# Fitting a helical minibinder to a DUF2288 domain-containing protein

This site on a DUF2288 domain-containing protein from Pseudomonadota mixes two kinds of chemistry. A tryptophan, prolines and branched nonpolar side chains lie among acidic and basic residues. Covering nonpolar surface generally helps proteins associate, while taking water away from a charge is costly unless a partner replaces it.

Target sequence: MSVDTAGLKGKESMEEEKAKILGETAQIPWKDLQPWFAKGAVVNVSPELNLVDVAYALSIDDKERFERWTDENTVGAVTDAQALEWFDSNASLWAVVVRPWILVQVPAVE

Starting binder, 77 residues: PPSFEEALNTVRAAVRIFEELGDDSPEFVRYGQEVAEHLALRFASSREQARIILDRFQAVLGDRARDYVERVLERFP

The two are predicted to dock like this:
């Protein structure tokens, strides 16, 4: 009796990688990301997206999903206006690194 | 205020960034020291907690980052 273990292993591997990404995700003060922002390495993720899902897609080089998100303006470089606003408000953002990028997302209002 | 456990999540994420995107330049070490000091001053409420934060960064910043640790720890009772 055979179950399609290839599909199950694929799902388990994805879930394991998302769990790793989640465990590496935390709120970081924006001021502590300045060196990376200066290098253009910081990418903003819209609050309507799941940050871990975006990070996972990037980690597996899912160009199709990434192109869609950039076309929709839900993922993109941090603008100078956003950076200034976050600096002035001493914001902390959800952040996770997926080389060579740092993905950030504004937390829900508490 | 965030618990120290929540603060360690922030520290871990920051250290991970320096691990993945860092280099050996003096500028990188200096930025890492500034981040480590900032996070220790913001989140630690004791010298013991500050040492934990600074030790996490020591692994990624290397031997040249040792002197700042004692300077930062002196700011805690």
């Amino acid at each position: 009796m055979s179950v399609d273990t290839a599909g199950l292993k694929g799902k388990e591997s994805m879930e394991e990688e998302k769990a790793k990404i989640l465990g590496e995700t935390a709120q970081i003060p924006w001021k502590d990301l300045q060196p990376w922002f200066a290098k253009g390495a910081v990418v903003n993720v819209s609050p309507e997206l799941n940050l871990v899902d975006v990070a996972y897609a990037l980690s597996i080089d899912d160009k199709e999903r990434f192109e869609r998100w950039t076309d929709e303006n839900t993922v993109g470089a941090v603008t100078d206006a956003q950076a200034l606003e976050w600096f002035d408000s001493n914001a902390s953002l959800w952040a996770v690194v997926v080389r060579p990028w740092i993905l950030v997302q504004v937390p829900a209002v508490e | 205020p965030p618990s120290f456990e929540e603060a360690l999540n922030t520290v871990r994420a920051a250290v991970r960034i320096f691990e993945e995107l860092g280099d050996d330049s003096p500028e990188f070490v200096r930025y890492g020291q500034e981040v480590a000091e900032h996070l220790a001053l913001r989140f630690a409420s004791s010298r013991e907690q500050a040492r934990i934060i600074l030790d996490r960064f020591q692994a990624v910043l290397g031997d040249r980052a040792r002197d700042y640790v004692e300077r930062v720890l002196e700011r805690f009772p």

All structures here are computed, and the changes in binding are estimates drawn from them that no experiment has tested.

The binder's helix 1 lies across target residues Ile28, Trp36, Val97 and Ile102, and its helix 2 runs past Pro29, Asp32 and Pro35. Each variant is compared with the reference, meaning the best design so far, which at first is the starting binder.

## Helix 1 and the nonpolar patch

What does I17V, which trims one carbon from a side chain in helix 1, do to binding? The variant is predicted to bind more weakly. Val17 meets the same target residues as Ile17, namely Trp36, Val97 and Ile102, but probably fills the space among them less completely. Binder Thr10 also loses its packing against target Ile28, as does binder Arg16 against Val97. New hydrogen bonds from binder Tyr31 to the target backbone apparently do not compensate, and Ile17 stays.

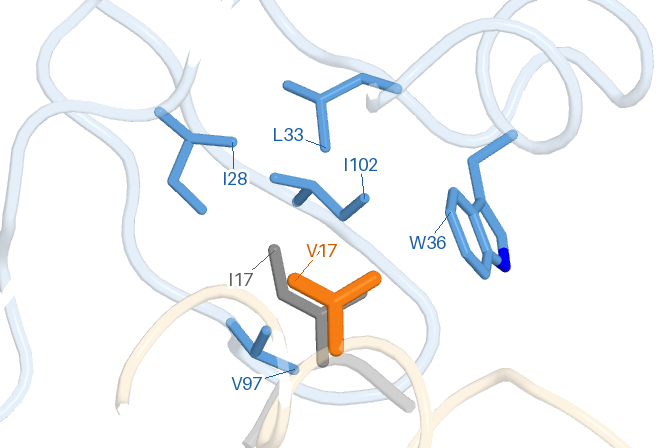
The I17V substitution, with the old side chain in gray, the new one in orange, and target residues including Trp36, Val97 and Ile102 in blue. Dashes in these pictures mark polar contacts in a single prediction; a bond that most other predictions lack is treated as absent in the text.

How does the binder respond to E20W in helix 1 together with F28V in helix 2? Computed binding goes down sharply. In the reference, Glu20 rests against target Val97 and Phe28 against target Trp36, whereas the variant cannot be placed reliably on the target. The bulky tryptophan may crowd the interface, or the small valine may leave a gap, but the two effects cannot be separated.

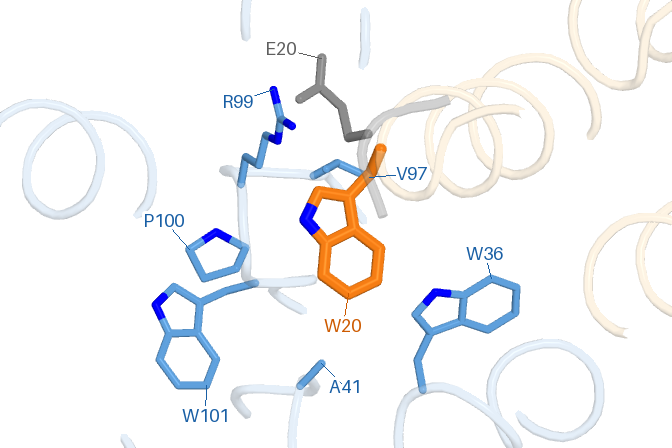
E20W shown with target residues including Trp36, Val97, Arg99 and Pro100.

What happens when R12I and L21E remove one charge from helix 1 and add another? The pair is computed to be strongly unfavorable, and no dependable binding arrangement emerges. Arg12 originally forms a hydrogen bond to the backbone of target Gly23, while Leu21 nestles among target Trp36, Val97, Arg99, Pro100 and Ile102. Burying a carboxylate in that largely nonpolar setting is a plausible cost, although this variant does not isolate it.

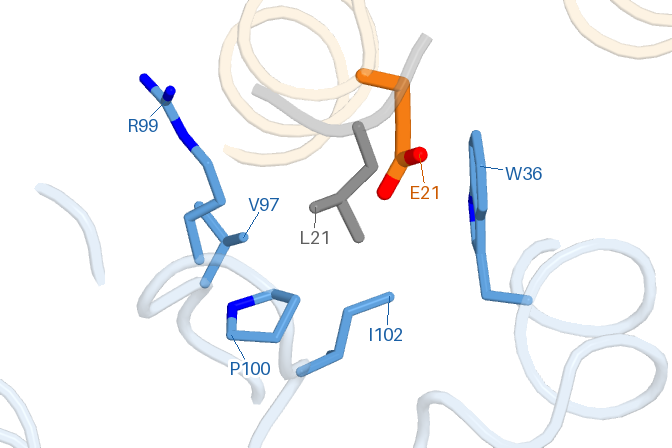
L21E, with the variant overlaid on the earlier design's pose, among target Trp36, Val97, Arg99, Pro100 and Ile102.

What about R12K alone? Computed binding is essentially unchanged. The hydrogen bond from Arg12 to target Gly23 gives way to a glancing contact from lysine, and binder Arg42 settles against target Pro29. That hydrogen bond seems dispensable, at least while the positive charge remains. The reference keeps Arg12.

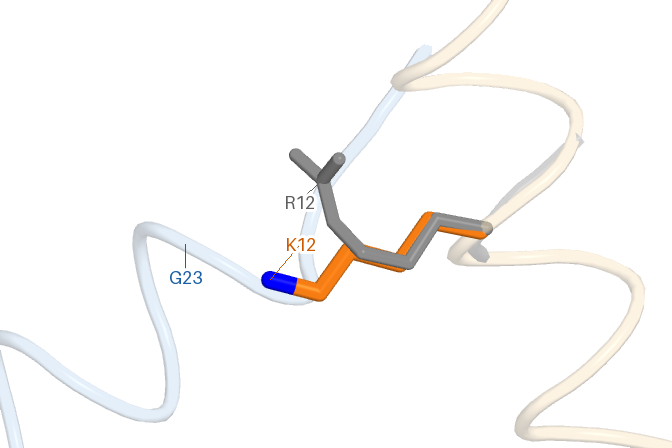
R12K beside target Gly23.

How does F18N, an amide in place of an aromatic ring on helix 1, fare? This variant is predicted to bind much more weakly. Phe18 lies against target Trp36, which Asn18 hardly reaches. Binder Phe28 gains a contact with target Pro35, but that is probably a poor replacement for a broad nonpolar ring against the tryptophan.

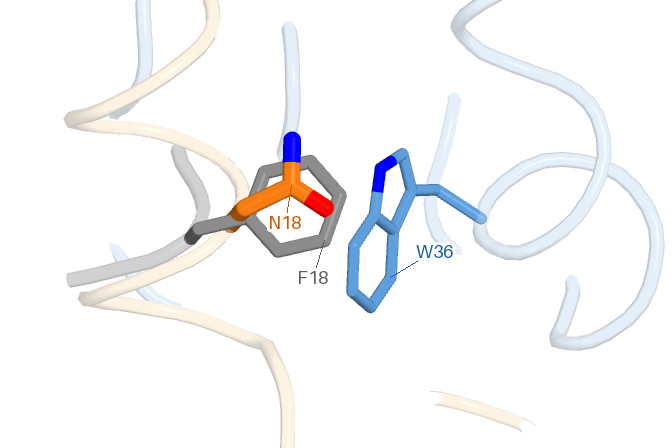
F18N next to target Trp36.

## Helix 2 and the polar rim

Does L41E, which adds a negative charge to helix 2, make a difference? Computed binding goes down. Neither Leu41 nor Glu41 keeps a lasting contact with the target, and the change seen elsewhere is a new hydrogen bond from the backbone of binder Glu20 to target Arg99. The contacts do not explain the loss.

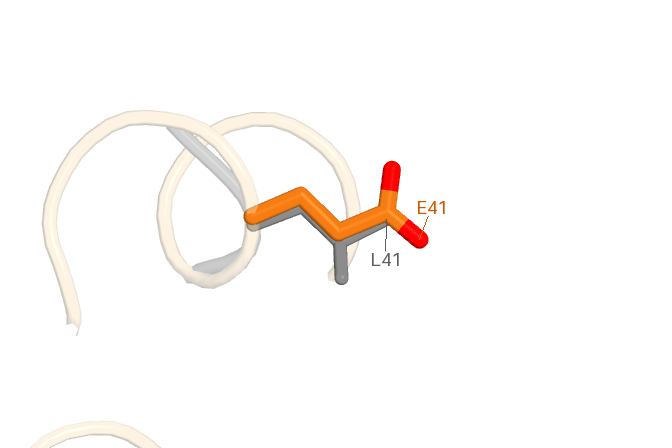
L41E, with no target residue near enough to be drawn.

What follows from combining H38R and R42Y on the same helix? The combination is computed to be highly unfavorable. His38 fits against target Pro29 and Asp32 and forms a hydrogen bond to the aspartate, while Arg38 offers only a salt bridge to Asp32. Arg42 grazes target Pro29 and Ser92, and Tyr42 has no persistent partner. Binder Leu39 also loses Pro29, though the backbone of Glu20 gains a hydrogen bond to target Arg99. Lost packing around the proline may outweigh the new polar contacts, but neither substitution can be blamed alone.

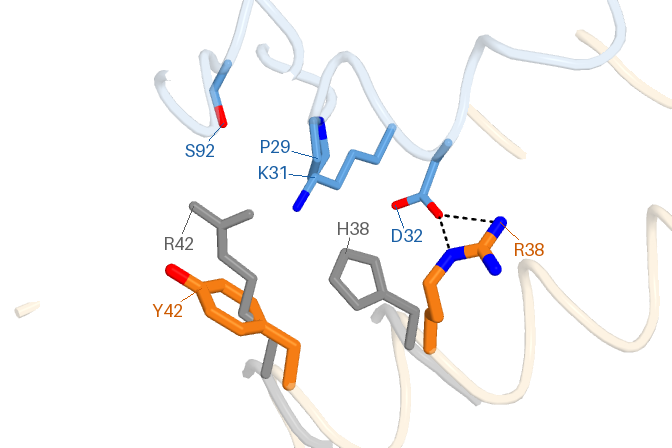
H38R and R42Y with target Pro29, Lys31, Asp32 and Ser92.

What is the effect of Y31D in helix 2 with R56M in helix 3? The variant is predicted to bind more tightly. Asp31 touches target Pro35 just as Tyr31 does, position 56 has no regular target contact before or after, and binder Arg42 now rests on target Pro29. Aspartate may suit the lysines on this stretch of the target, or methionine may help the binder's own fold, but the contacts do not settle the cause. Both substitutions are carried forward in the new reference.

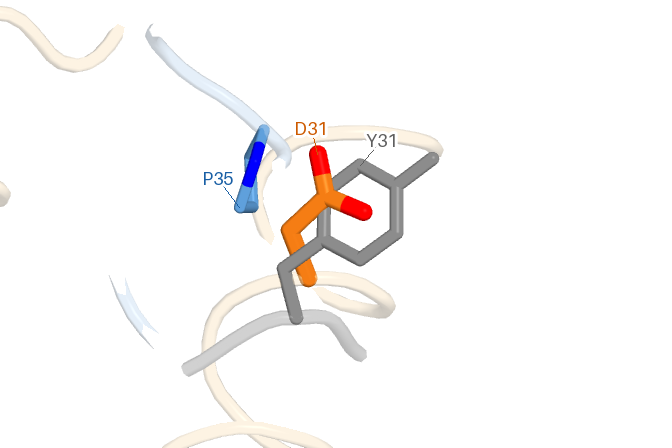
Y31D beside target Pro35.

## The edges of the interface and the scaffold behind it

How does E20M, an uncharged side chain of similar length in helix 1, compare? Computed binding goes down steeply, and the model finds no convincing placement for the binder. Glu20 simply leans on target Val97, which methionine might seem able to do, so that contact does not explain the result. The negative charge may matter, perhaps because target Arg99 is nearby. This would also fit the earlier variant containing E20W.

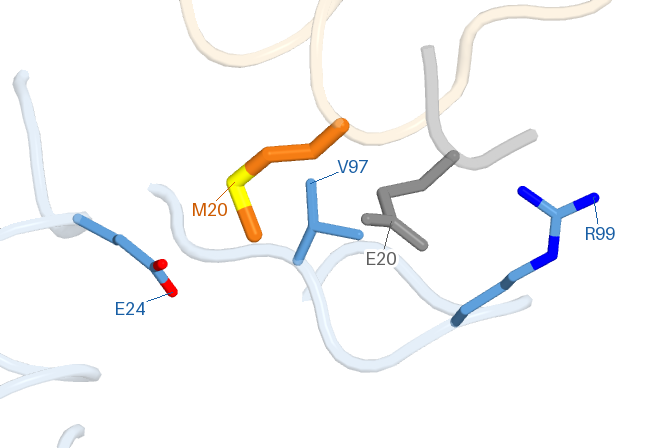
E20M with target Glu24, Val97 and Arg99.

What do D31E and R42Q do together on helix 2? The variant is predicted to bind about as tightly as the reference. The longer Glu31 retains the contact with target Pro35 and adds a salt bridge to Lys39, while Gln42 only brushes the target Pro29 that Arg42 lies against. A gain and a loss may cancel, or both may be minor. Neither substitution is kept.

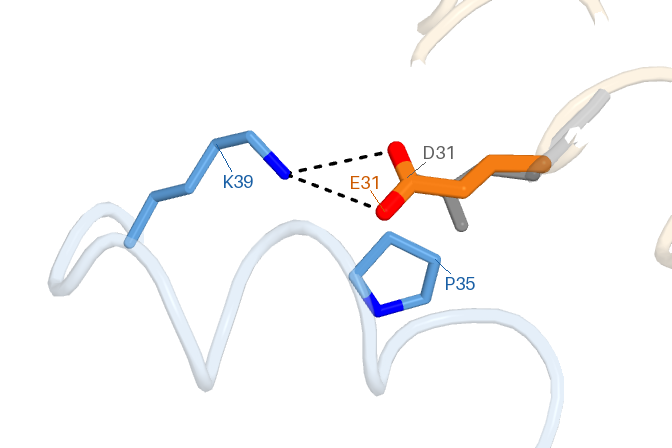
D31E with target Pro35 and Lys39.

Does V69F, a larger nonpolar side chain in helix 4, change anything? Computed binding goes up. Neither Val69 nor Phe69 consistently touches the target, so direct contacts give no explanation. One possibility is that the ring improves packing within the binder and steadies the helices that face the target. Phe69 joins Asp31 and Met56 in the reference.

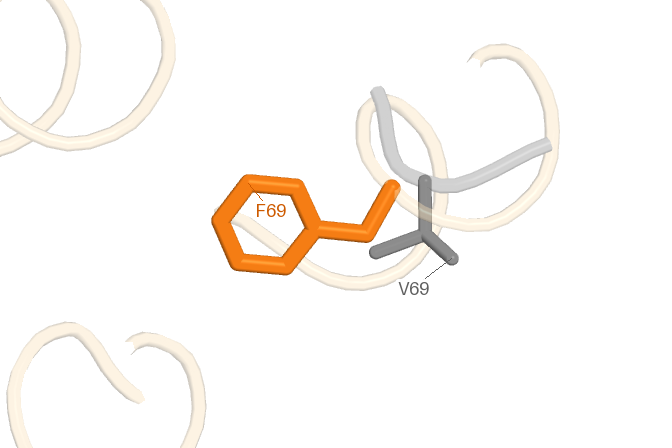
V69F, with no target residue within drawing range.

## Around the target's Trp36

What comes of placing an aromatic ring in helix 2 with V35Y? The substitution is computed to be very unfavorable. The compact Val35 sits against target Asp32, whereas the tyrosine variant has no well-defined bound position. There is probably too little room for a large ring where the binder and target helices meet.

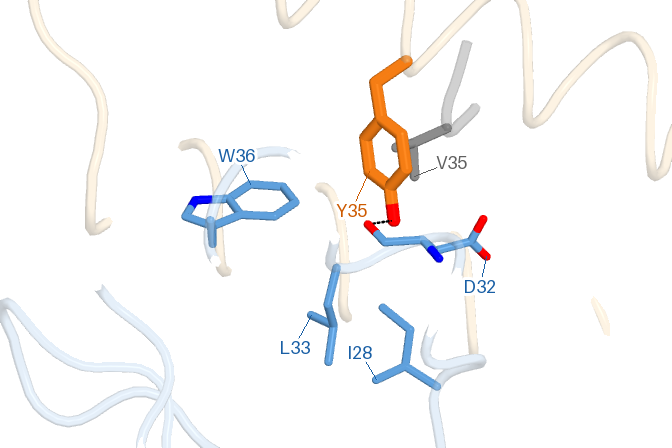
V35Y with target Ile28, Asp32, Leu33 and Trp36.

How does helix 1 take L21Q, a polar but uncharged replacement? The variant is predicted to bind far more weakly. Leu21 is surrounded by target Trp36, Val97, Ile102 and the loop residues Arg99 and Pro100, and with glutamine the bound arrangement becomes uncertain. An amide would likely give up water here without finding good hydrogen-bond partners, much as suspected for the carboxylate of L21E.

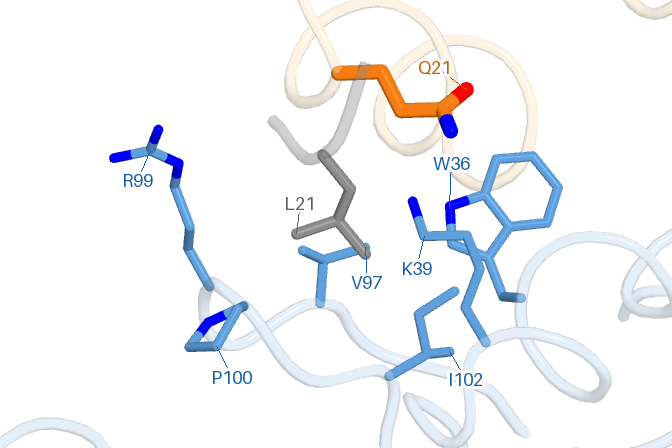
L21Q among target residues including Trp36, Val97, Pro100 and Ile102.

What if helix 1 carries R16W and L21I instead? Computed binding goes down by a wide margin, leaving no trustworthy model of the complex. Tryptophan cannot reproduce the salt bridge to target Glu24 made by Arg16, which also lies along target Val97. Isoleucine is nonpolar like Leu21 but branches closer to the backbone, and so may fit differently beside target Trp36. Either substitution, or both, could be responsible.

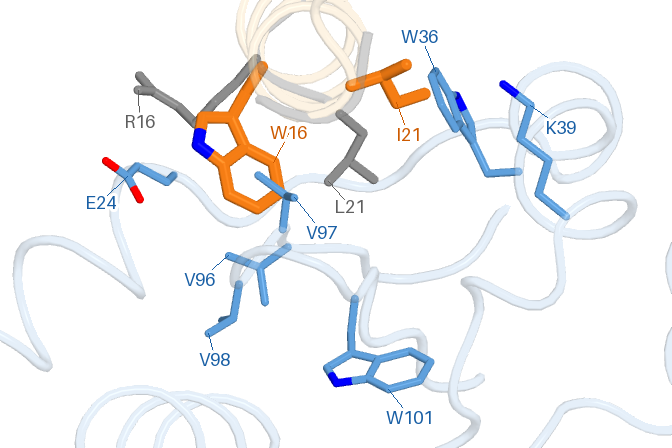
L21I and R16W, with the variant overlaid on the earlier design's pose, near target residues including Glu24, Trp36 and Val97.

Where does pairing F18Y with L21E lead? This pair is computed to be strongly unfavorable, and the binder's position is again unresolved. In the reference, both Phe18 and Leu21 touch target Trp36. Given the result for L21Q, a polar residue at position 21 could account for the loss, so little can be concluded about the hydroxyl added at position 18.

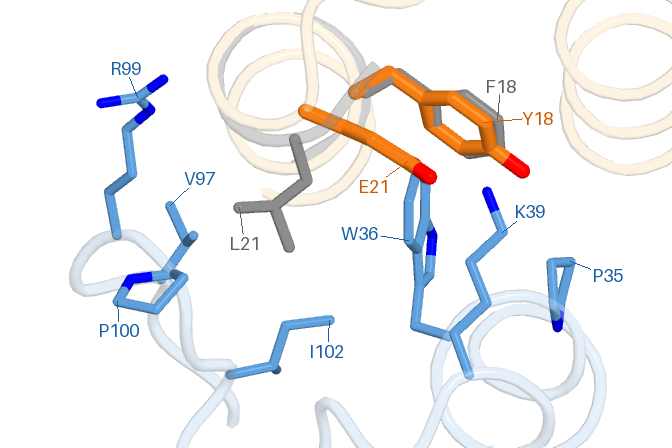
L21E and F18Y, with the variant overlaid on the earlier design's pose, near target residues including Pro35, Trp36, Val97 and Ile102.

How do F18V in helix 1 and H38F in helix 2 work together? The variant is predicted to bind much more weakly. Val18 still reaches target Trp36. Phe38 keeps the contacts with target Pro29 and Asp32, but lacks histidine's hydrogen bond to Asp32 and its contact with Lys31. Binder Ile17 also loses target Val97. The smaller side chain and the missing hydrogen bond are both plausible costs.

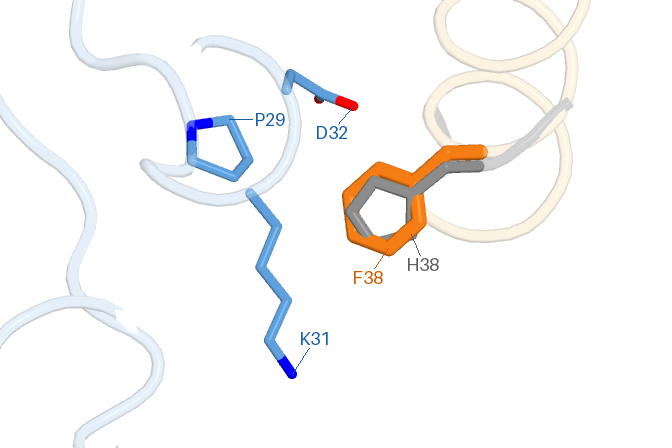
H38F with target Pro29, Lys31 and Asp32.

What does F18V do by itself? Computed binding again goes down sharply. Valine preserves a contact with target Trp36, yet binder Thr10 loses its hydrogen bond to target Gln27, and binder Arg16 loses its salt bridge to Glu24 and its packing against Val97. Binder Glu20 comes close to the like-charged target Glu24. New polar links, from binder Gly22 to target Arg99 and binder Asp31 to target Lys39, apparently cannot offset this. The phenyl ring may therefore help seat all of helix 1. Since F18V alone produces a large predicted loss, the effect of H38F remains unknown.

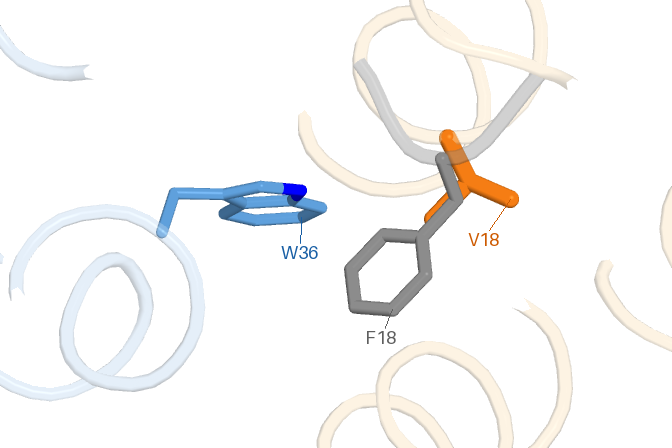
F18V next to target Trp36.

## The interface as a whole

The best design carries Y31D, R56M and V69F. It is predicted to bind more tightly than the starting binder, and its interface is modeled with confidence.

Final sequence: PPSFEEALNTVRAAVRIFEELGDDSPEFVRDGQEVAEHLALRFASSREQARIILDMFQAVLGDRARDYFERVLERFP

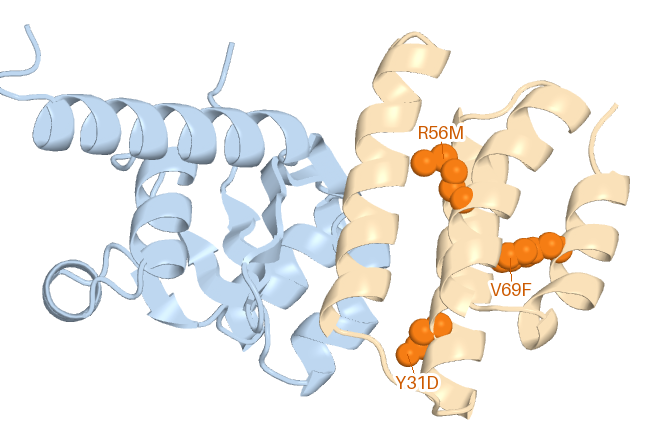
The whole final complex, with the target in pale blue, the binder in pale orange, and the side chains changed by Y31D, R56M and V69F as orange spheres.

The predictions favor a closely fitted nonpolar center on binder helix 1, with Phe18 against target Trp36 and with Ile17 and Leu21 spanning Trp36, Val97 and Ile102. They also favor glutamate at binder position 20 and a compact residue such as valine at 35. Around this center, the best model retains polar links from binder Thr10, Arg16 and His38 to the target's Gln27 backbone, Glu24 and Asp32, respectively, although no variant tests these positions individually.

There appears to be more freedom at the binder's edges, where position 12 accepts lysine and position 31 accepts either acidic residue in the combinations tried. Positions off the contact surface count too, with phenylalanine favored over valine at 69 and leucine over glutamate at 41. The predictions argue against shrinking Ile17 or Phe18, making Leu21 polar, exchanging Glu20 for a nonpolar residue, or putting a bulky ring at position 35.